# Nanobody substitutions against a betaproteobacterial replication initiation protein

Target, a replication initiation protein from Betaproteobacteria: KSSSGWYKTTVEEFAREMEVPDSYLNNFKNLRIRVIEPAIKELVEKDGWKIEFIPEKEGRKVARLHFKFERA

Starting nanobody, numbered sequentially along the chain: EVQLVESGGGLVQPGGSLRLSCAASGYTSSIVLTGWYRQAPGKGREFVAAIGRDGSTQYADSVKGRFTISRDNSKNTVYLQMNSLRAEDTAVYYCAAITFRGRRYTYWGQGTQVTVSS

All structures and binding outcomes here are computer predictions, not measurements.

## T57Q

T57Q, in CDR2, was predicted to be harmless. The backbone of Thr57 had hydrogen-bonded to the target's Ser3, whereas Gln57 made no lasting contact. That bond appeared dispensable, but with nothing gained, the starting design remained the baseline.

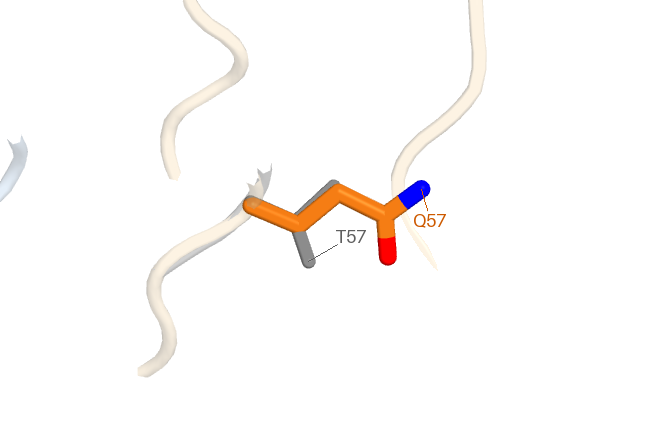
T57Q with the old binder overlaid on the new pose, old side chain gray and new orange; target residues, blue in close-ups, are too distant to appear. In every panel, a dashed line is a polar contact in that particular model; some don't hold up in repeat predictions, and the text doesn't count them.

## S29G and F100Y

Together, S29G and F100Y had a negative predicted effect. No reliable pose emerged. In CDR1, Ser29 had only grazed the target's Glu17, but CDR3's Phe100 had nestled among target residues Tyr7, Phe14, Met18, Ala39, Leu43, Phe67 and Phe69. Burying a hydroxyl in that hydrophobic pocket could be costly, although the glycine may also have contributed.

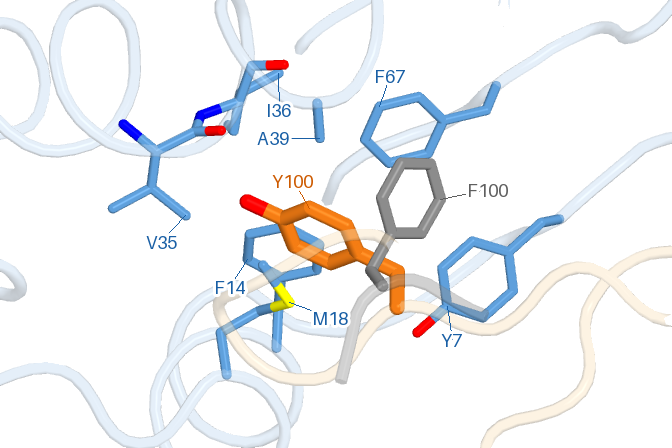
F100Y overlaid on the earlier design's pose, with target residues including Tyr7, Phe14, Met18, Ala39 and Phe67.

## R101P

The R101P mutant was expected to be a weaker binder. CDR3's Arg101 had rested against the target's Glu17 and formed a salt bridge with Glu19. Proline removes the charge and constrains the backbone, and either might explain why the mutant could not be placed with confidence.

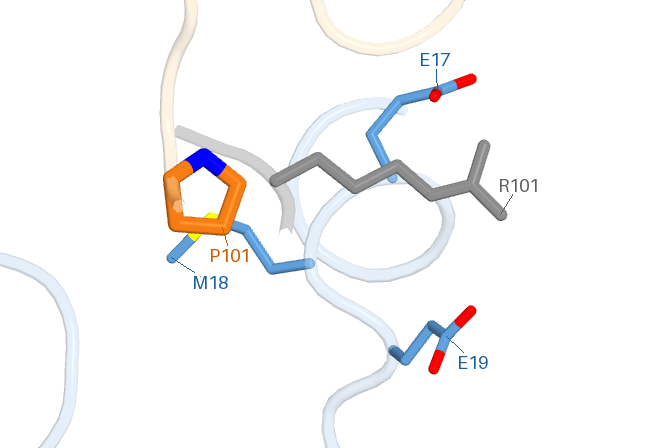
R101P with the target's Glu17, Met18 and Glu19.

## G52F and Y59W

The CDR2 pair G52F and Y59W was predicted to be very helpful and became the baseline. Gly52 had just brushed the target's Gly5 and Trp6, while Phe52 lay against Gly5, Trp49 and Phe69. The ring probably filled vacant space beside these aromatic strand residues. Neither Tyr59 nor Trp59 held a steady contact, which pointed to Phe52 without isolating its effect.

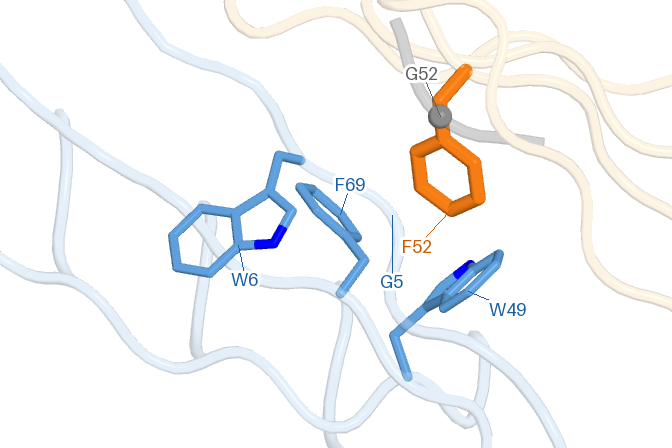
G52F with the target's Gly5, Trp6, Trp49 and Phe69.

## F100Y and R101H

For F100Y with R101H, the predicted effect was strongly negative. Phe100 had occupied its pocket, and Arg101 had leaned on the target's Met18 and Glu19, pairing with the latter's charge. The mutant had no dependable pose. An added hydroxyl and a shorter, mostly neutral histidine could each have disrupted these neighbouring CDR3 contacts.

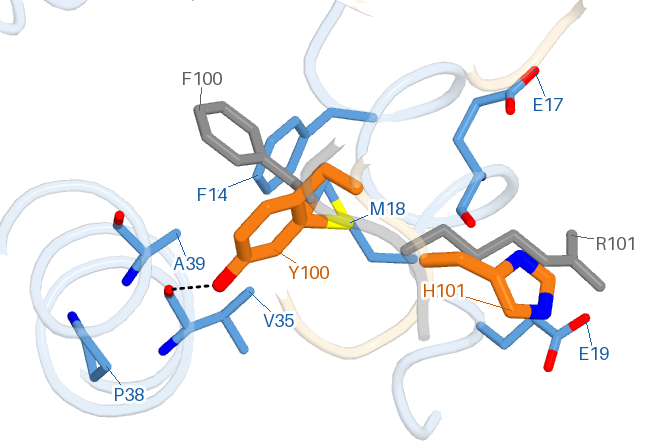
F100Y and R101H with target residues including Phe14, Met18, Glu19 and Ala39.

## L33E and I98F

A much weaker binder was expected from L33E with I98F. Leu33 in CDR1 had covered the target's Trp49 and Phe69, and Ile98 in CDR3 had met Leu43 and Trp49. A carboxylate suits this nonpolar patch poorly, and the larger ring may have crowded it. With no trustworthy pose, both explanations remained open.

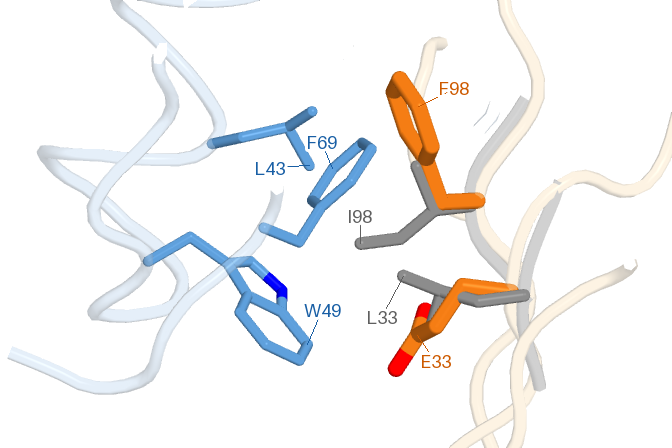
I98F and L33E with the target's Leu43, Trp49 and Phe69.

## V32I

V32I was predicted to be helpful and was carried forward. In CDR1, Val32 had touched only the target's Tyr7, whereas Ile32 also reached Met18 and Phe69. The extra carbon seemed to improve packing at the rim of the hydrophobic pocket, even though the binder's Phe100 lost touch with Tyr7.

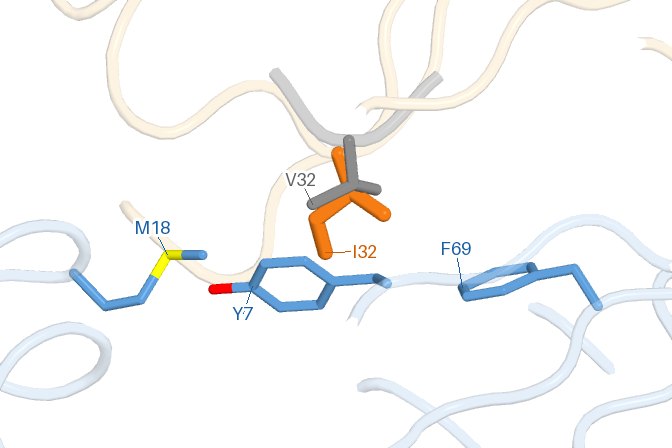
V32I with the target's Tyr7, Met18 and Phe69.

## I31T and Q58V

Combining I31T with Q58V was predicted to be harmless, and the baseline stood. Binder position 31 had no persistent contact either way. In CDR2, Gln58's hydrogen bond to the backbone of the target's Phe69 gave way to Val58 packing against Ser4 and Arg71. CDR1 gained hydrogen bonds to the target's Glu13 and Glu17 but lost packing on Met18 and Phe69, so the exchanges may have cancelled.

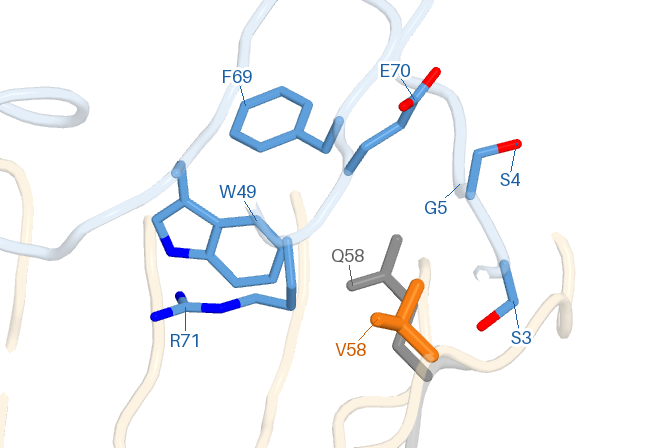
Q58V with target residues including Ser4, Trp49, Phe69 and Arg71.

## L33F and G102K

L33F with G102K gave a negative predicted effect. Phe33 kept leucine's target partners, Trp49 and Phe69. In CDR3, where Gly102 had made no stable contact, Lys102 formed a backbone-to-backbone hydrogen bond with the target's Glu17 and lay against Glu19. However, the binder's Arg53 lost its salt bridge to Glu17, and Ser30 and Ile32 left the target's Met18, possibly outweighing the gains.

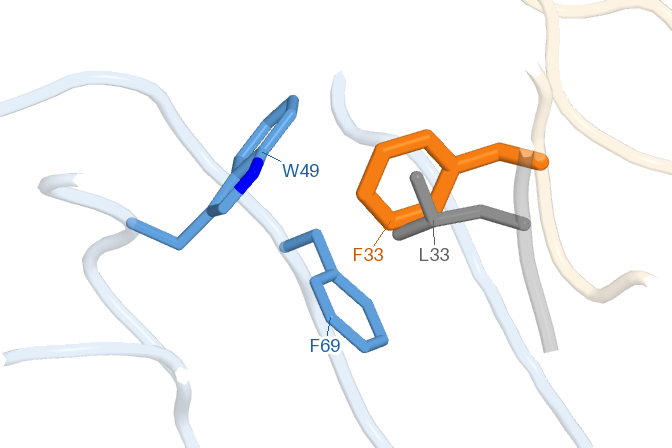
L33F with the target's Trp49 and Phe69.

## G102K

Alone, G102K was predicted to be harmful, so the lysine could account for the previous result. It made the same new contacts and added a salt bridge to the target's Glu19. Yet the binder again lost the Arg53 bridge to Glu17 and CDR1's packing on Met18. A lysine that looked complementary to this acidic patch apparently displaced more useful interactions.

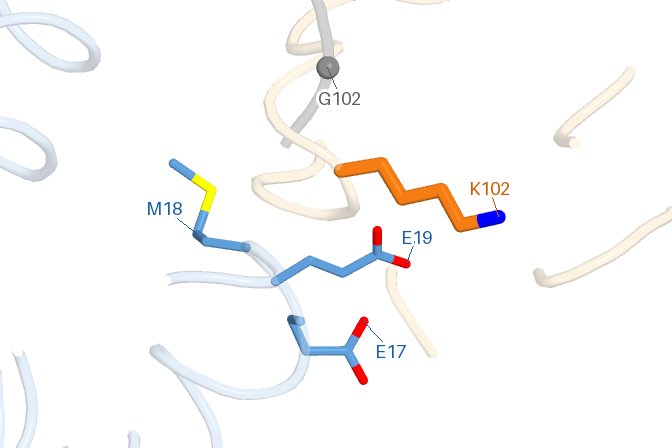
G102K with the target's Glu17, Met18 and Glu19.

## I32V and W59Y

The double reversion I32V and W59Y was expected to be a weaker binder. Val32 retained the target's Tyr7 but gave up Met18 and Phe69, mirroring the gain from V32I. Trp59 had only skimmed the target's Ser2, and Tyr59 held no contact, so the shorter side chain at position 32 was the likelier cause.

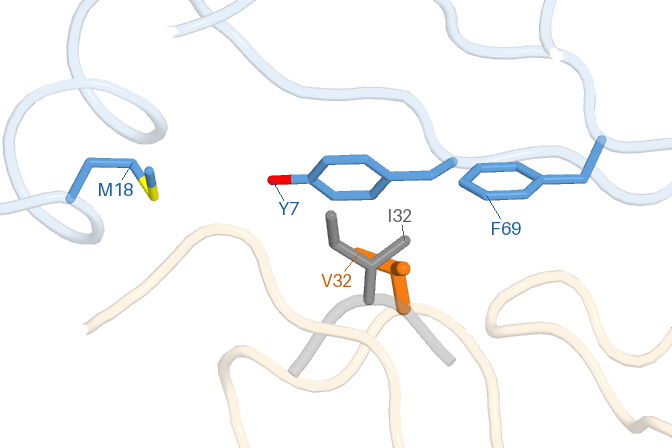
I32V with the target's Tyr7, Met18 and Phe69.

## R101K

The predicted effect of R101K was negative. Lys101 preserved the salt bridge with the target's Glu19 but lacked arginine's packing against Met18 and Glu19. Charge alone therefore seemed insufficient, and the broad guanidinium group may have mattered for the surface it covered.

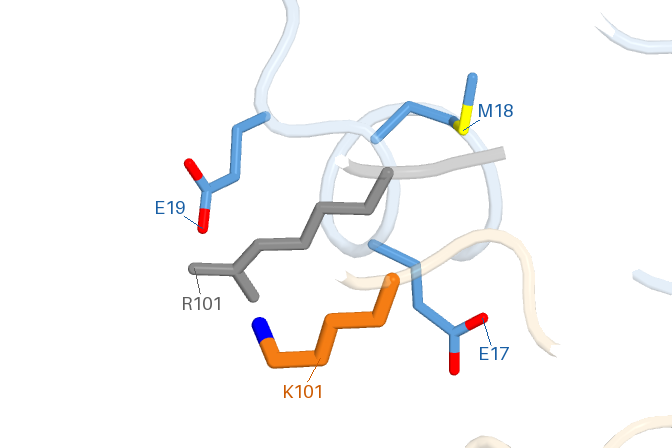
R101K with the target's Glu17, Met18 and Glu19.

## L33F

By itself, L33F was predicted to be harmless, and it was not retained. Like leucine, phenylalanine lay on the target's Trp49 and Phe69, suggesting that either hydrophobic shape fitted. The binder's Ser56 gained a hydrogen bond to the backbone of the target's Trp6, while Ser30 lost contact with Met18.

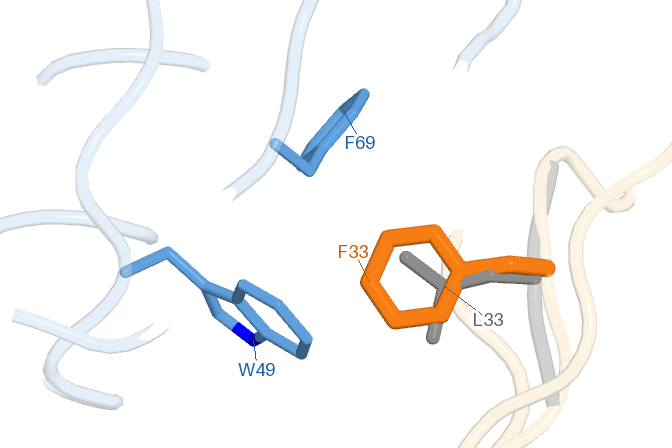
L33F with the target's Trp49 and Phe69.

## I32V, F100Y and R101S

The mutant carrying I32V, F100Y and R101S was predicted to be a far weaker binder. No credible pose was found. Ile32, Phe100 and Arg101 had all touched the target's Met18, and Arg101 had also paired with Glu19. Shrinking one side chain, adding a hydroxyl to another and removing the charge probably undermined this region, though the blame could not be divided.

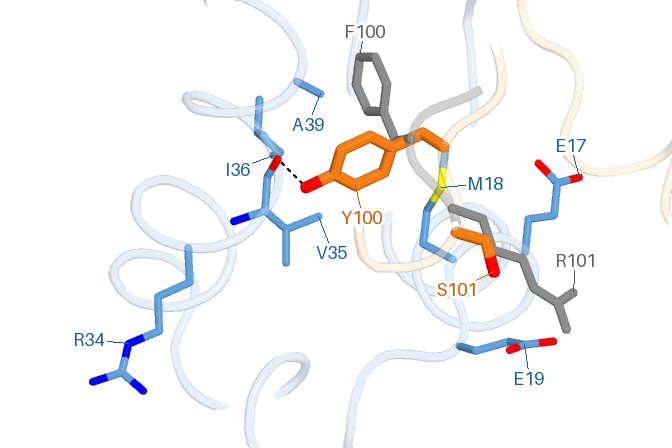
F100Y and R101S with target residues including Glu17, Met18, Glu19 and Ala39.

## L33F, Q58V and Y105S

L33F, Q58V and Y105S together had a positive predicted effect, and all three entered the baseline. Phe33 stayed on the target's Trp49 and Phe69, and Val58 traded glutamine's hydrogen bond for packing against Ser4, Trp49 and Arg71. In CDR3, Tyr105 had lain along the target's helical Pro38, Ala39, Glu42 and Leu43. Ser105 still touched the latter two and hydrogen-bonded to Glu42 through both backbone and side chain. The binder's framework Tyr37 also gained a hydrogen bond to Trp49.

Earlier mutants with L33F alone, or Q58V beside I31T, had shown no clear change. The serine or the combination may therefore have been responsible, but Y105S was never tested alone.

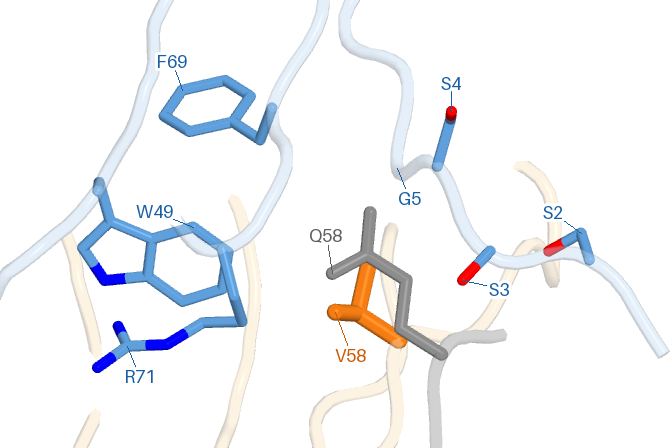
Q58V with target residues including Ser4, Trp49, Phe69 and Arg71.

## F52Y, S56A and T106A

The set F52Y, S56A and T106A was predicted to be severely harmful. Tyr52 hydrogen-bonded to the backbone of the target's Gly5 and Phe69 and reached Tyr7, but no longer packed against Trp49. The alanines removed hydrogen bonds from Ser56 to the target's Trp6 backbone and from Thr106 to its Asp47. The new bonds seemingly did not repay these losses, though no single substitution could be held responsible.

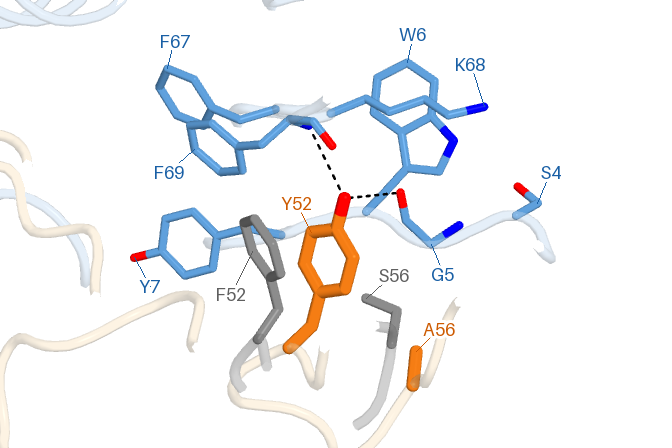
F52Y and S56A with target residues including Gly5, Trp6, Tyr7 and Phe69.

## R53S

R53S was expected to give a weaker binder. CDR2's Arg53 had lain against the target's Tyr7 while forming a salt bridge with Glu17, but Ser53 only grazed Trp6, Tyr7 and Lys8. Serine presumably lacked the reach and charge for either role. Binder hydrogen bonds to the target's Trp49 and Glu42 were lost too.

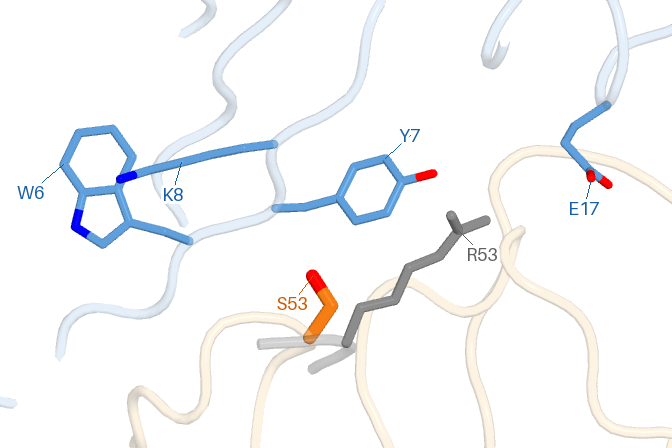
R53S with the target's Trp6, Tyr7, Lys8 and Glu17.

## G102K on the updated baseline

Here G102K again had a negative predicted effect. Unlike glycine, Lys102 engaged the target, bonding to the Glu17 backbone and touching Met18. As in both earlier Lys102 mutants, the binder's Arg53 lost its bridge to Glu17 and Ile32 parted from Met18, which suggested a recurring conflict between the loops' contacts.

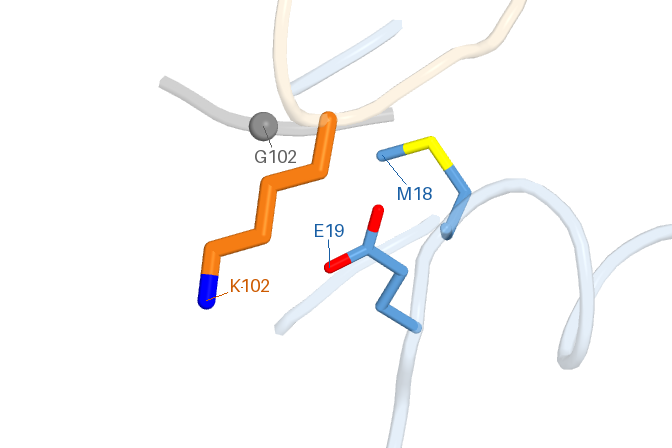
G102K with the target's Met18 and Glu19.

## What the target favored

The best design carried V32I, L33F, G52F, Q58V, Y59W and Y105S. It had a confidently modelled interface and was expected to be a much stronger binder than the start.

Final sequence: EVQLVESGGGLVQPGGSLRLSCAASGYTSSIIFTGWYRQAPGKGREFVAAIFRDGSTVWADSVKGRFTISRDNSKNTVYLQMNSLRAEDTAVYYCAAITFRGRRSTYWGQGTQVTVSS

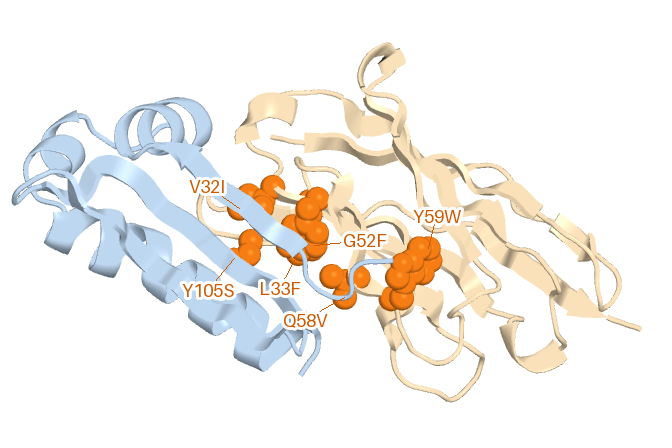
The final complex, target pale blue and binder pale orange, with side chains differing from the start as orange spheres.

The predictions favored hydrophobic coverage of the target's Tyr7, Met18, Trp49 and Phe69. The binder supplied it with isoleucine rather than valine at 32, leucine or phenylalanine at 33, and phenylalanine at 52. Its Phe100 filled the pocket lined by the target's Phe14, Met18, Ala39 and Phe67, while Ile98 met Leu43.

Around this core, the predictions favored arginines at binder positions 53 and 101, which combined packing with salt bridges to the target's Glu17 and Glu19. Small hydroxyl-bearing residues at 56, 105 and 106 bonded to the target's Trp6 backbone, Glu42 and Asp47, though their individual worth was untested. Binder positions 31, 57 and 58 appeared tolerant.

The clearest things to avoid were replacing either arginine and putting lysine in place of Gly102. Tyr100, Tyr52, Glu33 and Phe98 in the binder were also suspect, but appeared only alongside other substitutions. New contacts did not ensure better predicted binding when established ones were lost.